# Substitutions in an antibody Fv against toxin HigB-1

Target, toxin HigB-1 from Pseudomonadota: MAIQSFSCPDTEELFTTGKNARFANIRDVAIRKLTQLDAAPTVVFMKMPPGNDLKFYDGAWHVRIKQQWRLIFKWGDAGPYDVRIDDPH

Starting antibody Fv: VH: EVQLVESGGGLVQPGRSLRLSCAASGFTSDYSFFHWVRQVPGKGLEWVSGIEVVGGGAGYVKSVKGRFTISRDNAKNSLYLQMNSLRAEDTALYYCVKTVFNDDNDILAESWGQGTLVTVSS VL: DIQMTQSPSTLSASVGDRVTITCRASQSIYDNVAWYQQKPGKAPKFLIYKASRLARGTPSRFSGSGDGTEFSLTISSLQPDDFATYYCLELDSFPPTFGQGTKVEIK

In the starting model, VH covered target residues Val44, Phe45, Lys47 and Met48, where a helix ran into a loop. Both chains met target Pro50, and VL also reached target Arg32, Lys33, Pro49, Gly51 and the stretch from Arg64 to Gln67.

Below, binder residues carry VH or VL, and unlabelled residues belong to the target. Numbering is sequential along each chain. All structures and binding effects were predicted from computer models, and none was measured. Each design was built on the best so far, the incumbent, and compared with it.

## Design 1: VL p.Gln27Arg and VL p.Leu91Pro

VL p.Gln27Arg with VL p.Leu91Pro was predicted to be an affinity-reducing change, so the starting design stayed. VL Leu91 had rested on Pro50 and shared a backbone hydrogen bond with Gly51, while VL Gln27 had grazed Val29 and Arg32. The variant could not be placed reliably. Proline may have distorted CDR-L3, or the new arginine may have repelled Arg32.

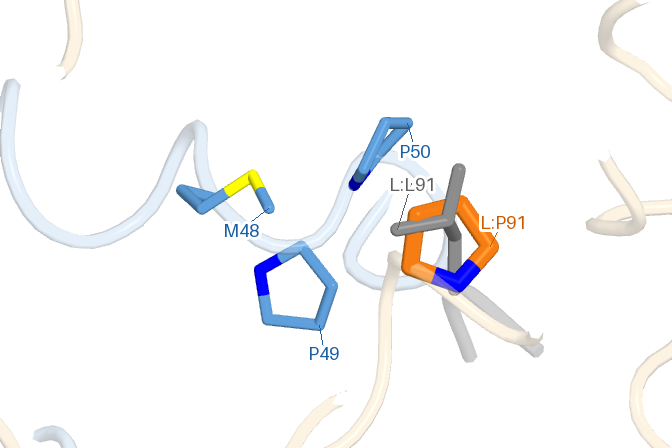
VL p.Leu91Pro is overlaid on the earlier pose, with the old side chain gray, the new one orange, and target Met48, Pro49 and Pro50 blue. Each close-up shows one of several predicted models, with close polar atoms joined by dashes; a bond that most other predictions lack is treated as absent in the text.

## Design 2: VH p.Ile107Leu and VL p.Phe94Leu

When VH p.Ile107Leu and VL p.Phe94Leu were introduced, predicted binding improved, and this design became the incumbent. VL Phe94 had contacted Pro49, whereas VL Leu94 also reached Gln36 and Met48, suggesting that a flexible aliphatic chain fitted better than a flat ring. VH position 107 lost its faint contact with Pro50, and VH Asn105 traded hydrogen bonds with Lys47 and Leu54 for one to the Pro50 backbone. Neither substitution was tested alone.

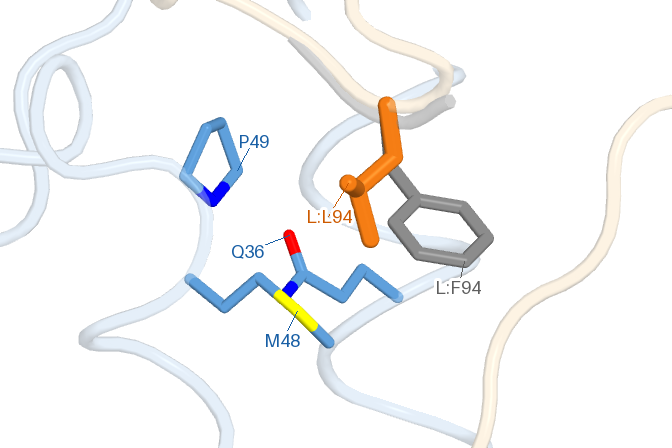
VL p.Phe94Leu is shown with target Gln36, Met48 and Pro49.

## Design 3: VL p.Asp92Gln and VL p.Leu94Ala

Relative to the incumbent, VL p.Asp92Gln with VL p.Leu94Ala made the predicted interaction far weaker, and both were dropped. VL Asp92 had hydrogen-bonded to Lys33 through its backbone. No dependable pose emerged, but the pair removed a negative charge near that lysine and most of the side chain touching Gln36, Met48 and Pro49. Either loss could have mattered.

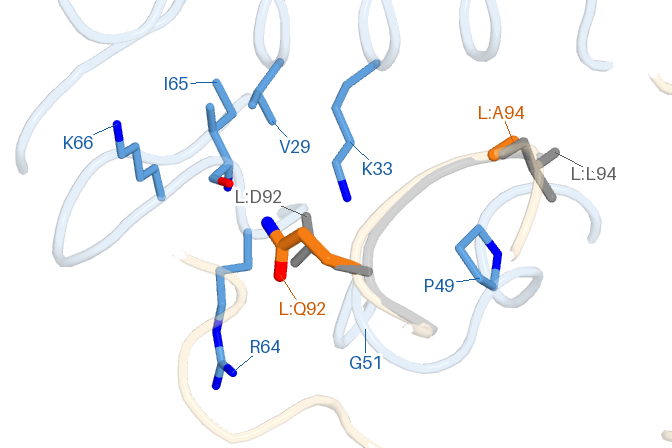
VL p.Asp92Gln and VL p.Leu94Ala are overlaid on the earlier pose near target Lys33, Pro49 and Gly51.

## Design 4: VH p.Glu52Arg

VH p.Glu52Arg was modelled as a strongly affinity-reducing change and was discarded. VH Glu52 had hydrogen-bonded to Thr42 and lain against Val44 and Phe45. The variant's placement was uncertain, but a longer side chain of opposite charge probably fitted this helical patch poorly.

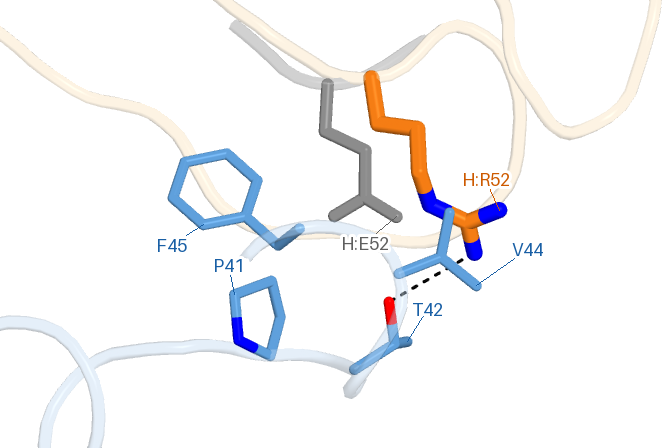
VH p.Glu52Arg is shown with target Pro41, Thr42, Val44 and Phe45.

## Design 5: VH p.Phe33Asp

When VH p.Phe33Asp was introduced, predicted binding declined sharply, and the incumbent stood. The ring of VH Phe33 had touched Val44, Phe45, Lys47 and Met48, and without it no convincing complex formed. Aspartate probably gave up that packing while putting a charge, which is costly to strip of water, against a largely nonpolar surface.

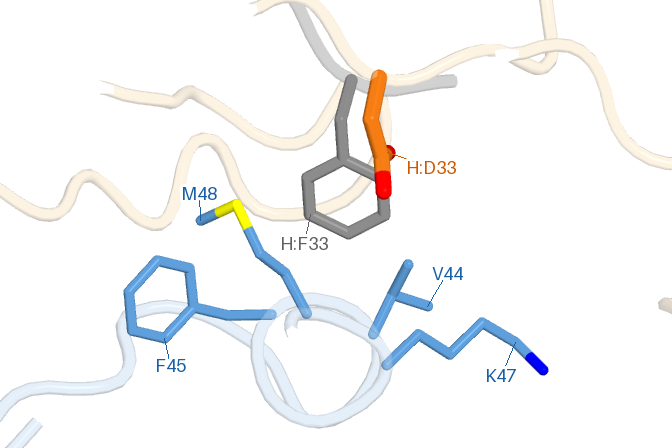
VH p.Phe33Asp is overlaid on the earlier pose beside target Val44, Phe45, Lys47 and Met48.

## Design 6: VH p.Asn105Lys and VL p.Asn32Leu

Compared with the incumbent, VH p.Asn105Lys plus VL p.Asn32Leu weakened the computed interaction, and neither was kept. VH Lys105 lay against Asp53 instead of bonding to the Pro50 backbone, while VL Leu32 preserved the contact with Gly51. Elsewhere, VL gained contacts with Arg32 as VH lost some with Val44 and Phe45. This mixed exchange did not identify a cause.

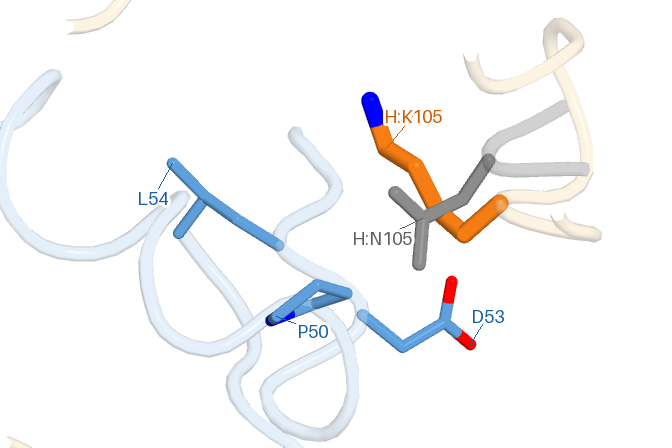
VH p.Asn105Lys is shown near target Pro50, Asp53 and Leu54, with the old binder overlaid on the new pose.

## Design 7: VH p.Ala58Trp and VH p.Asn105Gly

VH p.Ala58Trp with VH p.Asn105Gly was predicted to reduce affinity greatly, and the pair was set aside. VH Ala58 had only brushed Phe45, and VH Asn105 had bonded to the Pro50 backbone. Without a trustworthy pose, crowding by tryptophan and loosening of CDR-H3 by glycine both remained possible explanations.

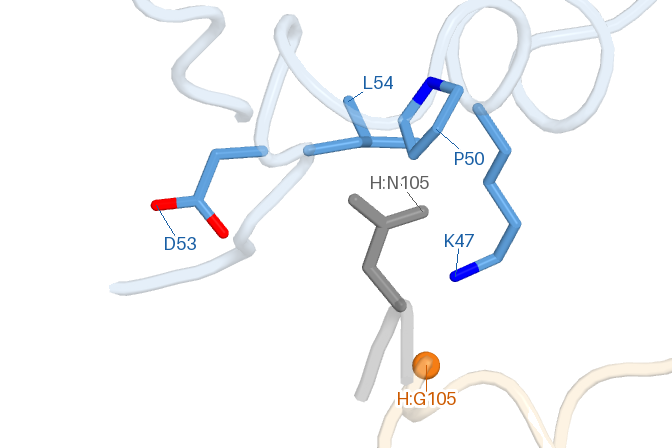
VH p.Asn105Gly is overlaid on the earlier pose near target Lys47, Pro50, Asp53 and Leu54.

## Design 8: VH p.Asp30Ser and VL p.Ser93Arg

With VH p.Asp30Ser and VL p.Ser93Arg introduced, modelled binding fell steeply, leaving the incumbent in place. VH Asp30 had grazed Val44, and VL Ser93 had lightly touched Val29, Arg32, Lys33 and Pro49. The new contacts could not be established, but a bulky cation beside two basic target residues was a plausible liability.

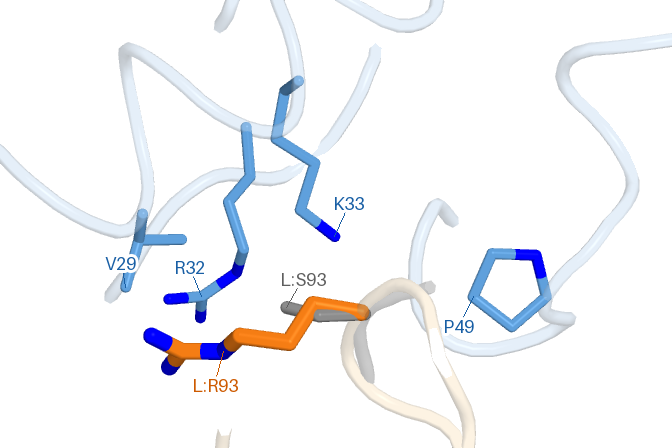
VL p.Ser93Arg is overlaid on the earlier pose among target Val29, Arg32, Lys33 and Pro49.

## Design 9: VL p.Asn32Tyr and VL p.Leu91Tyr

Relative to the incumbent, VL p.Asn32Tyr with VL p.Leu91Tyr made the predicted interaction neither stronger nor weaker, so neither was adopted. VL Tyr32 kept the Gly51 contact and added Arg64. VL Tyr91 retained both the Pro50 packing and the Gly51 backbone bond, suggesting room for a ring. Gains at Arg32 may have offset losses at Val44 and Phe45.

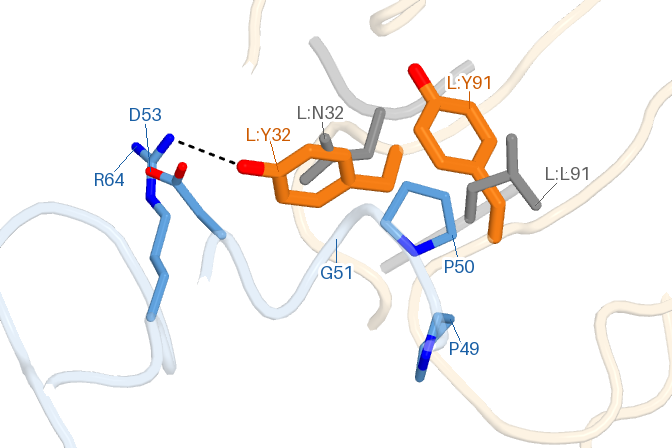
VL p.Leu91Tyr and VL p.Asn32Tyr are shown with target Pro50, Gly51 and Arg64.

## Design 10: VL p.Ser93Arg and VL p.Leu94Pro

VL p.Ser93Arg with VL p.Leu94Pro was computed to be strongly affinity-reducing and was rejected. No reliable pose was found. Arginine again replaced a small residue near Arg32 and Lys33, while proline removed the leucine touching Gln36, Met48 and Pro49. The repeated decline cast suspicion on the arginine, although it was never tested alone.

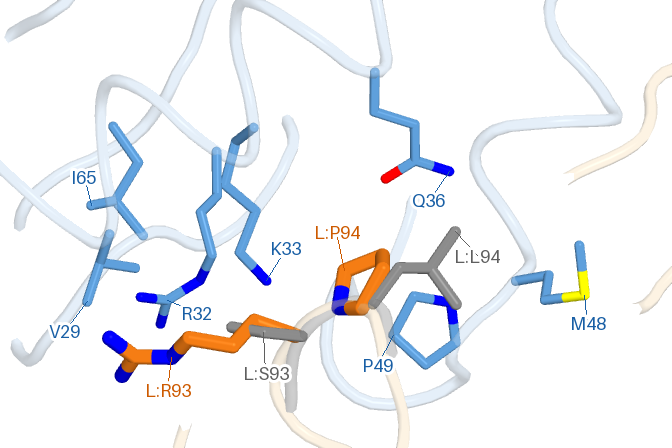
VL p.Leu94Pro and VL p.Ser93Arg are overlaid on the earlier pose near target Arg32, Lys33, Gln36, Met48 and Pro49.

## Design 11: VH p.Gly50Leu and VH p.Phe101Val

When VH p.Gly50Leu and VH p.Phe101Val were introduced, predicted binding held steady, and the incumbent remained. VH Gly50 had skimmed Met48, whereas VH Leu50 settled against Phe45. VH Val101 lost the ring's contact with Pro50 and only grazed Lys47 and Met48. Packing gained in one place may have balanced packing lost in another.

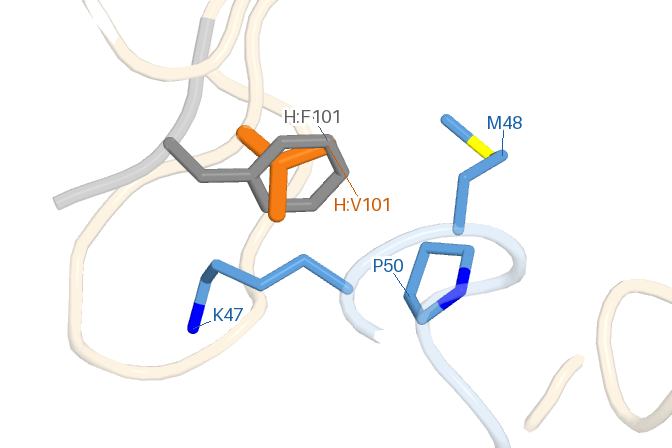
VH p.Phe101Val is shown with target Lys47, Met48 and Pro50.

## Design 12: VH p.Phe33Ile and VH p.Gly57Leu

Against the incumbent, VH p.Phe33Ile with VH p.Gly57Leu made the modelled interaction much weaker, and both were dropped. The variant had no well-defined placement. Isoleucine, though hydrophobic, may have lacked the ring's reach from Val44 to Met48. Alternatively, leucine may have strained CDR-H2 where VH Gly57 had passed close to Pro41 and Phe45.

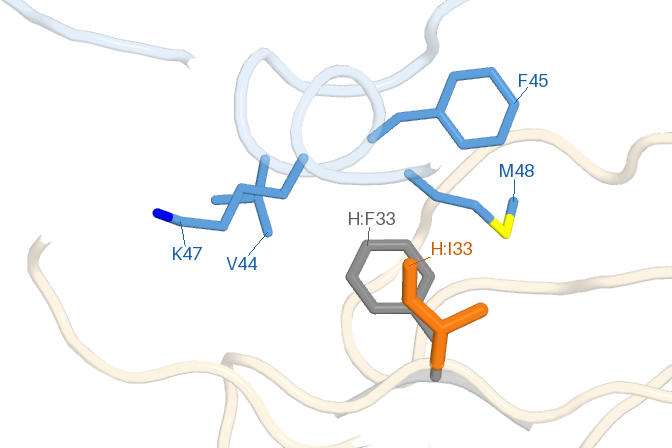
VH p.Phe33Ile is overlaid on the earlier pose beside target Val44, Phe45, Lys47 and Met48.

## Design 13: VH p.Tyr31Lys and VH p.Asn105Glu

VH p.Tyr31Lys with VH p.Asn105Glu was predicted to be affinity-neutral and was not carried forward. VH Lys31 lost the tyrosine's contacts with Val44 and Lys47, and VH Glu105 gave up the Pro50 bond to sit near the like-charged Asp53. These changes looked unfavorable and did not explain the result, although new VL contacts with Arg32 may have compensated.

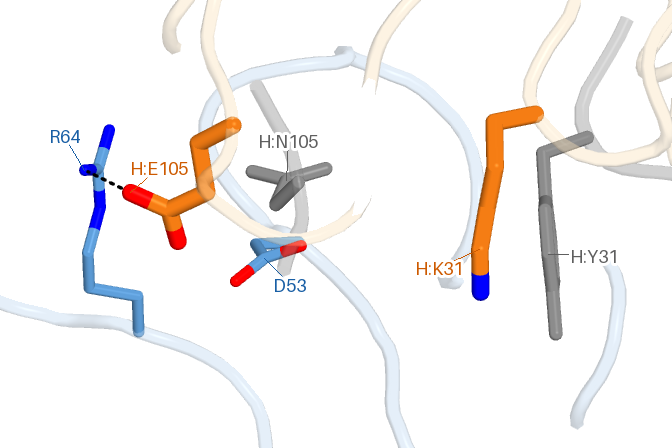
VH p.Asn105Glu and VH p.Tyr31Lys are shown with target Asp53 and Arg64, the old binder overlaid on the new pose.

## Design 14: VH p.Val54Glu and VH p.Gly59Ile

With VH p.Val54Glu and VH p.Gly59Ile introduced, computed binding improved, giving a new incumbent. VH Gly59 had scarcely reached Phe45, whereas VH Ile59 pressed against Phe45 and Met48, plausibly burying more nonpolar surface. VH position 54 made no stable contact before or after, though its contribution could not be excluded. VL again gained contacts with Arg32 as VH Tyr31 and VH Phe33 lost some packing.

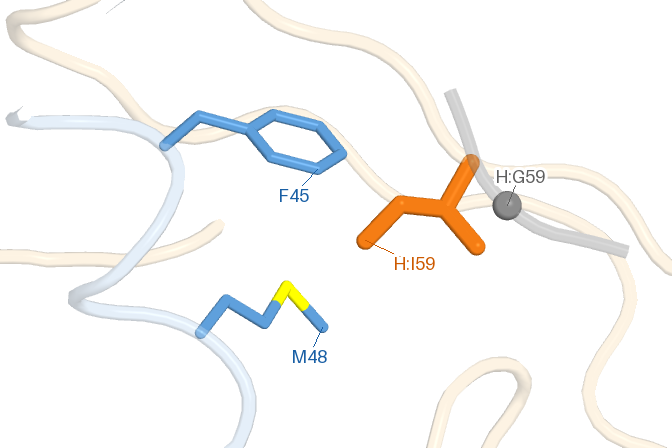
VH p.Gly59Ile is shown with target Phe45 and Met48.

## Design 15: VL p.Tyr30Asn

Relative to the incumbent, VL p.Tyr30Asn made the predicted interaction stronger and was carried forward. VL Tyr30 had leaned on Arg64 and Gln67. VL Asn30 kept the Arg64 contact and hydrogen-bonded to the Ile65 backbone, suggesting that a short amide suited this strand. Nearby, VL Asp92 regained its backbone bond to Lys33.

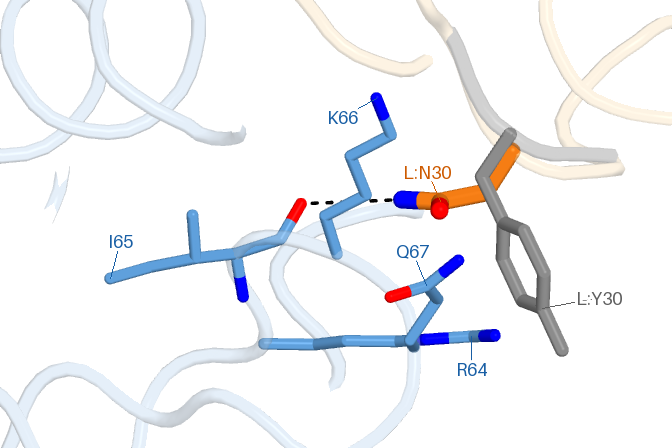
VL p.Tyr30Asn is shown with target Arg64, Ile65, Lys66 and Gln67.

## Design 16: VH p.Phe101Trp and VL p.Asn30Phe

VH p.Phe101Trp with VL p.Asn30Phe was modelled as strongly affinity-reducing, so the incumbent stayed. VH Trp101 still met Pro50 and VL Phe30 still met Arg64, but the Ile65 hydrogen bond disappeared. So did some Met48 packing and a salt bridge that VH Glu54 had by then formed with Lys47. The missing bond or displacement by the larger rings could have been responsible.

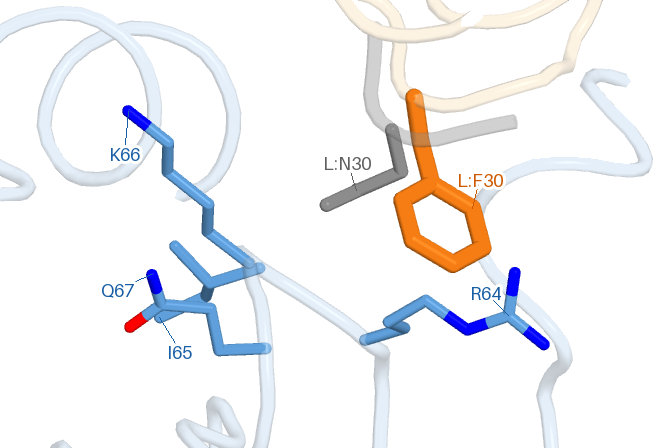
VL p.Asn30Phe is shown with target Arg64, Ile65, Lys66 and Gln67.

## Design 17: VL p.Lys50Arg

When VL p.Lys50Arg was introduced, predicted binding held steady, and the lysine was retained. Both side chains put a positive charge near Arg64, so any repulsion presumably persisted. The VH Glu52 contact with Met48 and the VH Glu54 salt bridge were lost without evident cost.

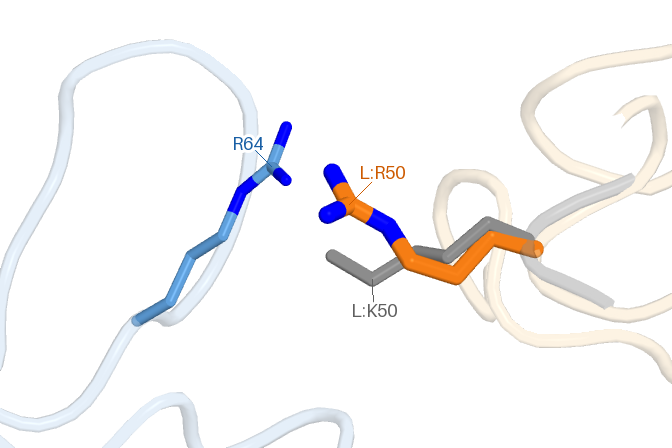
VL p.Lys50Arg is shown with target Arg64.

## The final design

Design 15 was the best overall. It carried VH p.Val54Glu, VH p.Gly59Ile, VH p.Ile107Leu, VL p.Tyr30Asn and VL p.Phe94Leu. Its interface was modelled with confidence, and its predicted binding was far better than that of the starting design.

Final sequence: VH: EVQLVESGGGLVQPGRSLRLSCAASGFTSDYSFFHWVRQVPGKGLEWVSGIEVEGGGAIYVKSVKGRFTISRDNAKNSLYLQMNSLRAEDTALYYCVKTVFNDDNDLLAESWGQGTLVTVSS VL: DIQMTQSPSTLSASVGDRVTITCRASQSINDNVAWYQQKPGKAPKFLIYKASRLARGTPSRFSGSGDGTEFSLTISSLQPDDFATYYCLELDSLPPTFGQGTKVEIK

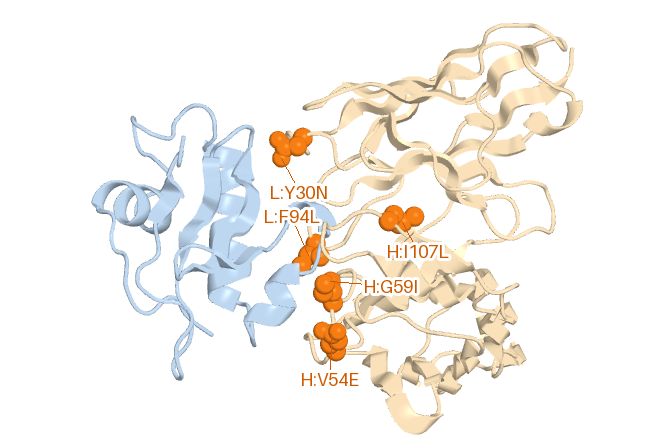
The whole final complex is shown with the target pale blue, the binder pale orange, and side chains that differ from the start as orange spheres.

## What HigB-1 wanted from a binder

The predictions favored nonpolar coverage of Phe45, Met48, Pro49 and Pro50. The best design supplied it with aromatic VH Phe33 and VH Phe101 and aliphatic VH Ile59, VL Leu91 and VL Leu94. VL position 91 also made a backbone bond to Gly51, which survived with tyrosine.

Around that core, the models favored polar partners. The clearest case was VL Asn30, a short amide that reached the Ile65 backbone. VL Gln27 hydrogen-bonded to Arg32, and acidic side chains met the basic rim: VL Asp92 with Arg32 and Lys33, VL Asp31 with Arg64, and VH Glu54 with Lys47, although that last bridge appeared dispensable.

The predictions argued most directly against aspartate at VH position 33 and arginine at VH position 52. With less certainty, because the substitutions came in pairs, they also disfavored arginine at VL position 93, proline at VL position 91 or 94, alanine at VL position 94, and phenylalanine in place of the hydrogen-bonding VL Asn30.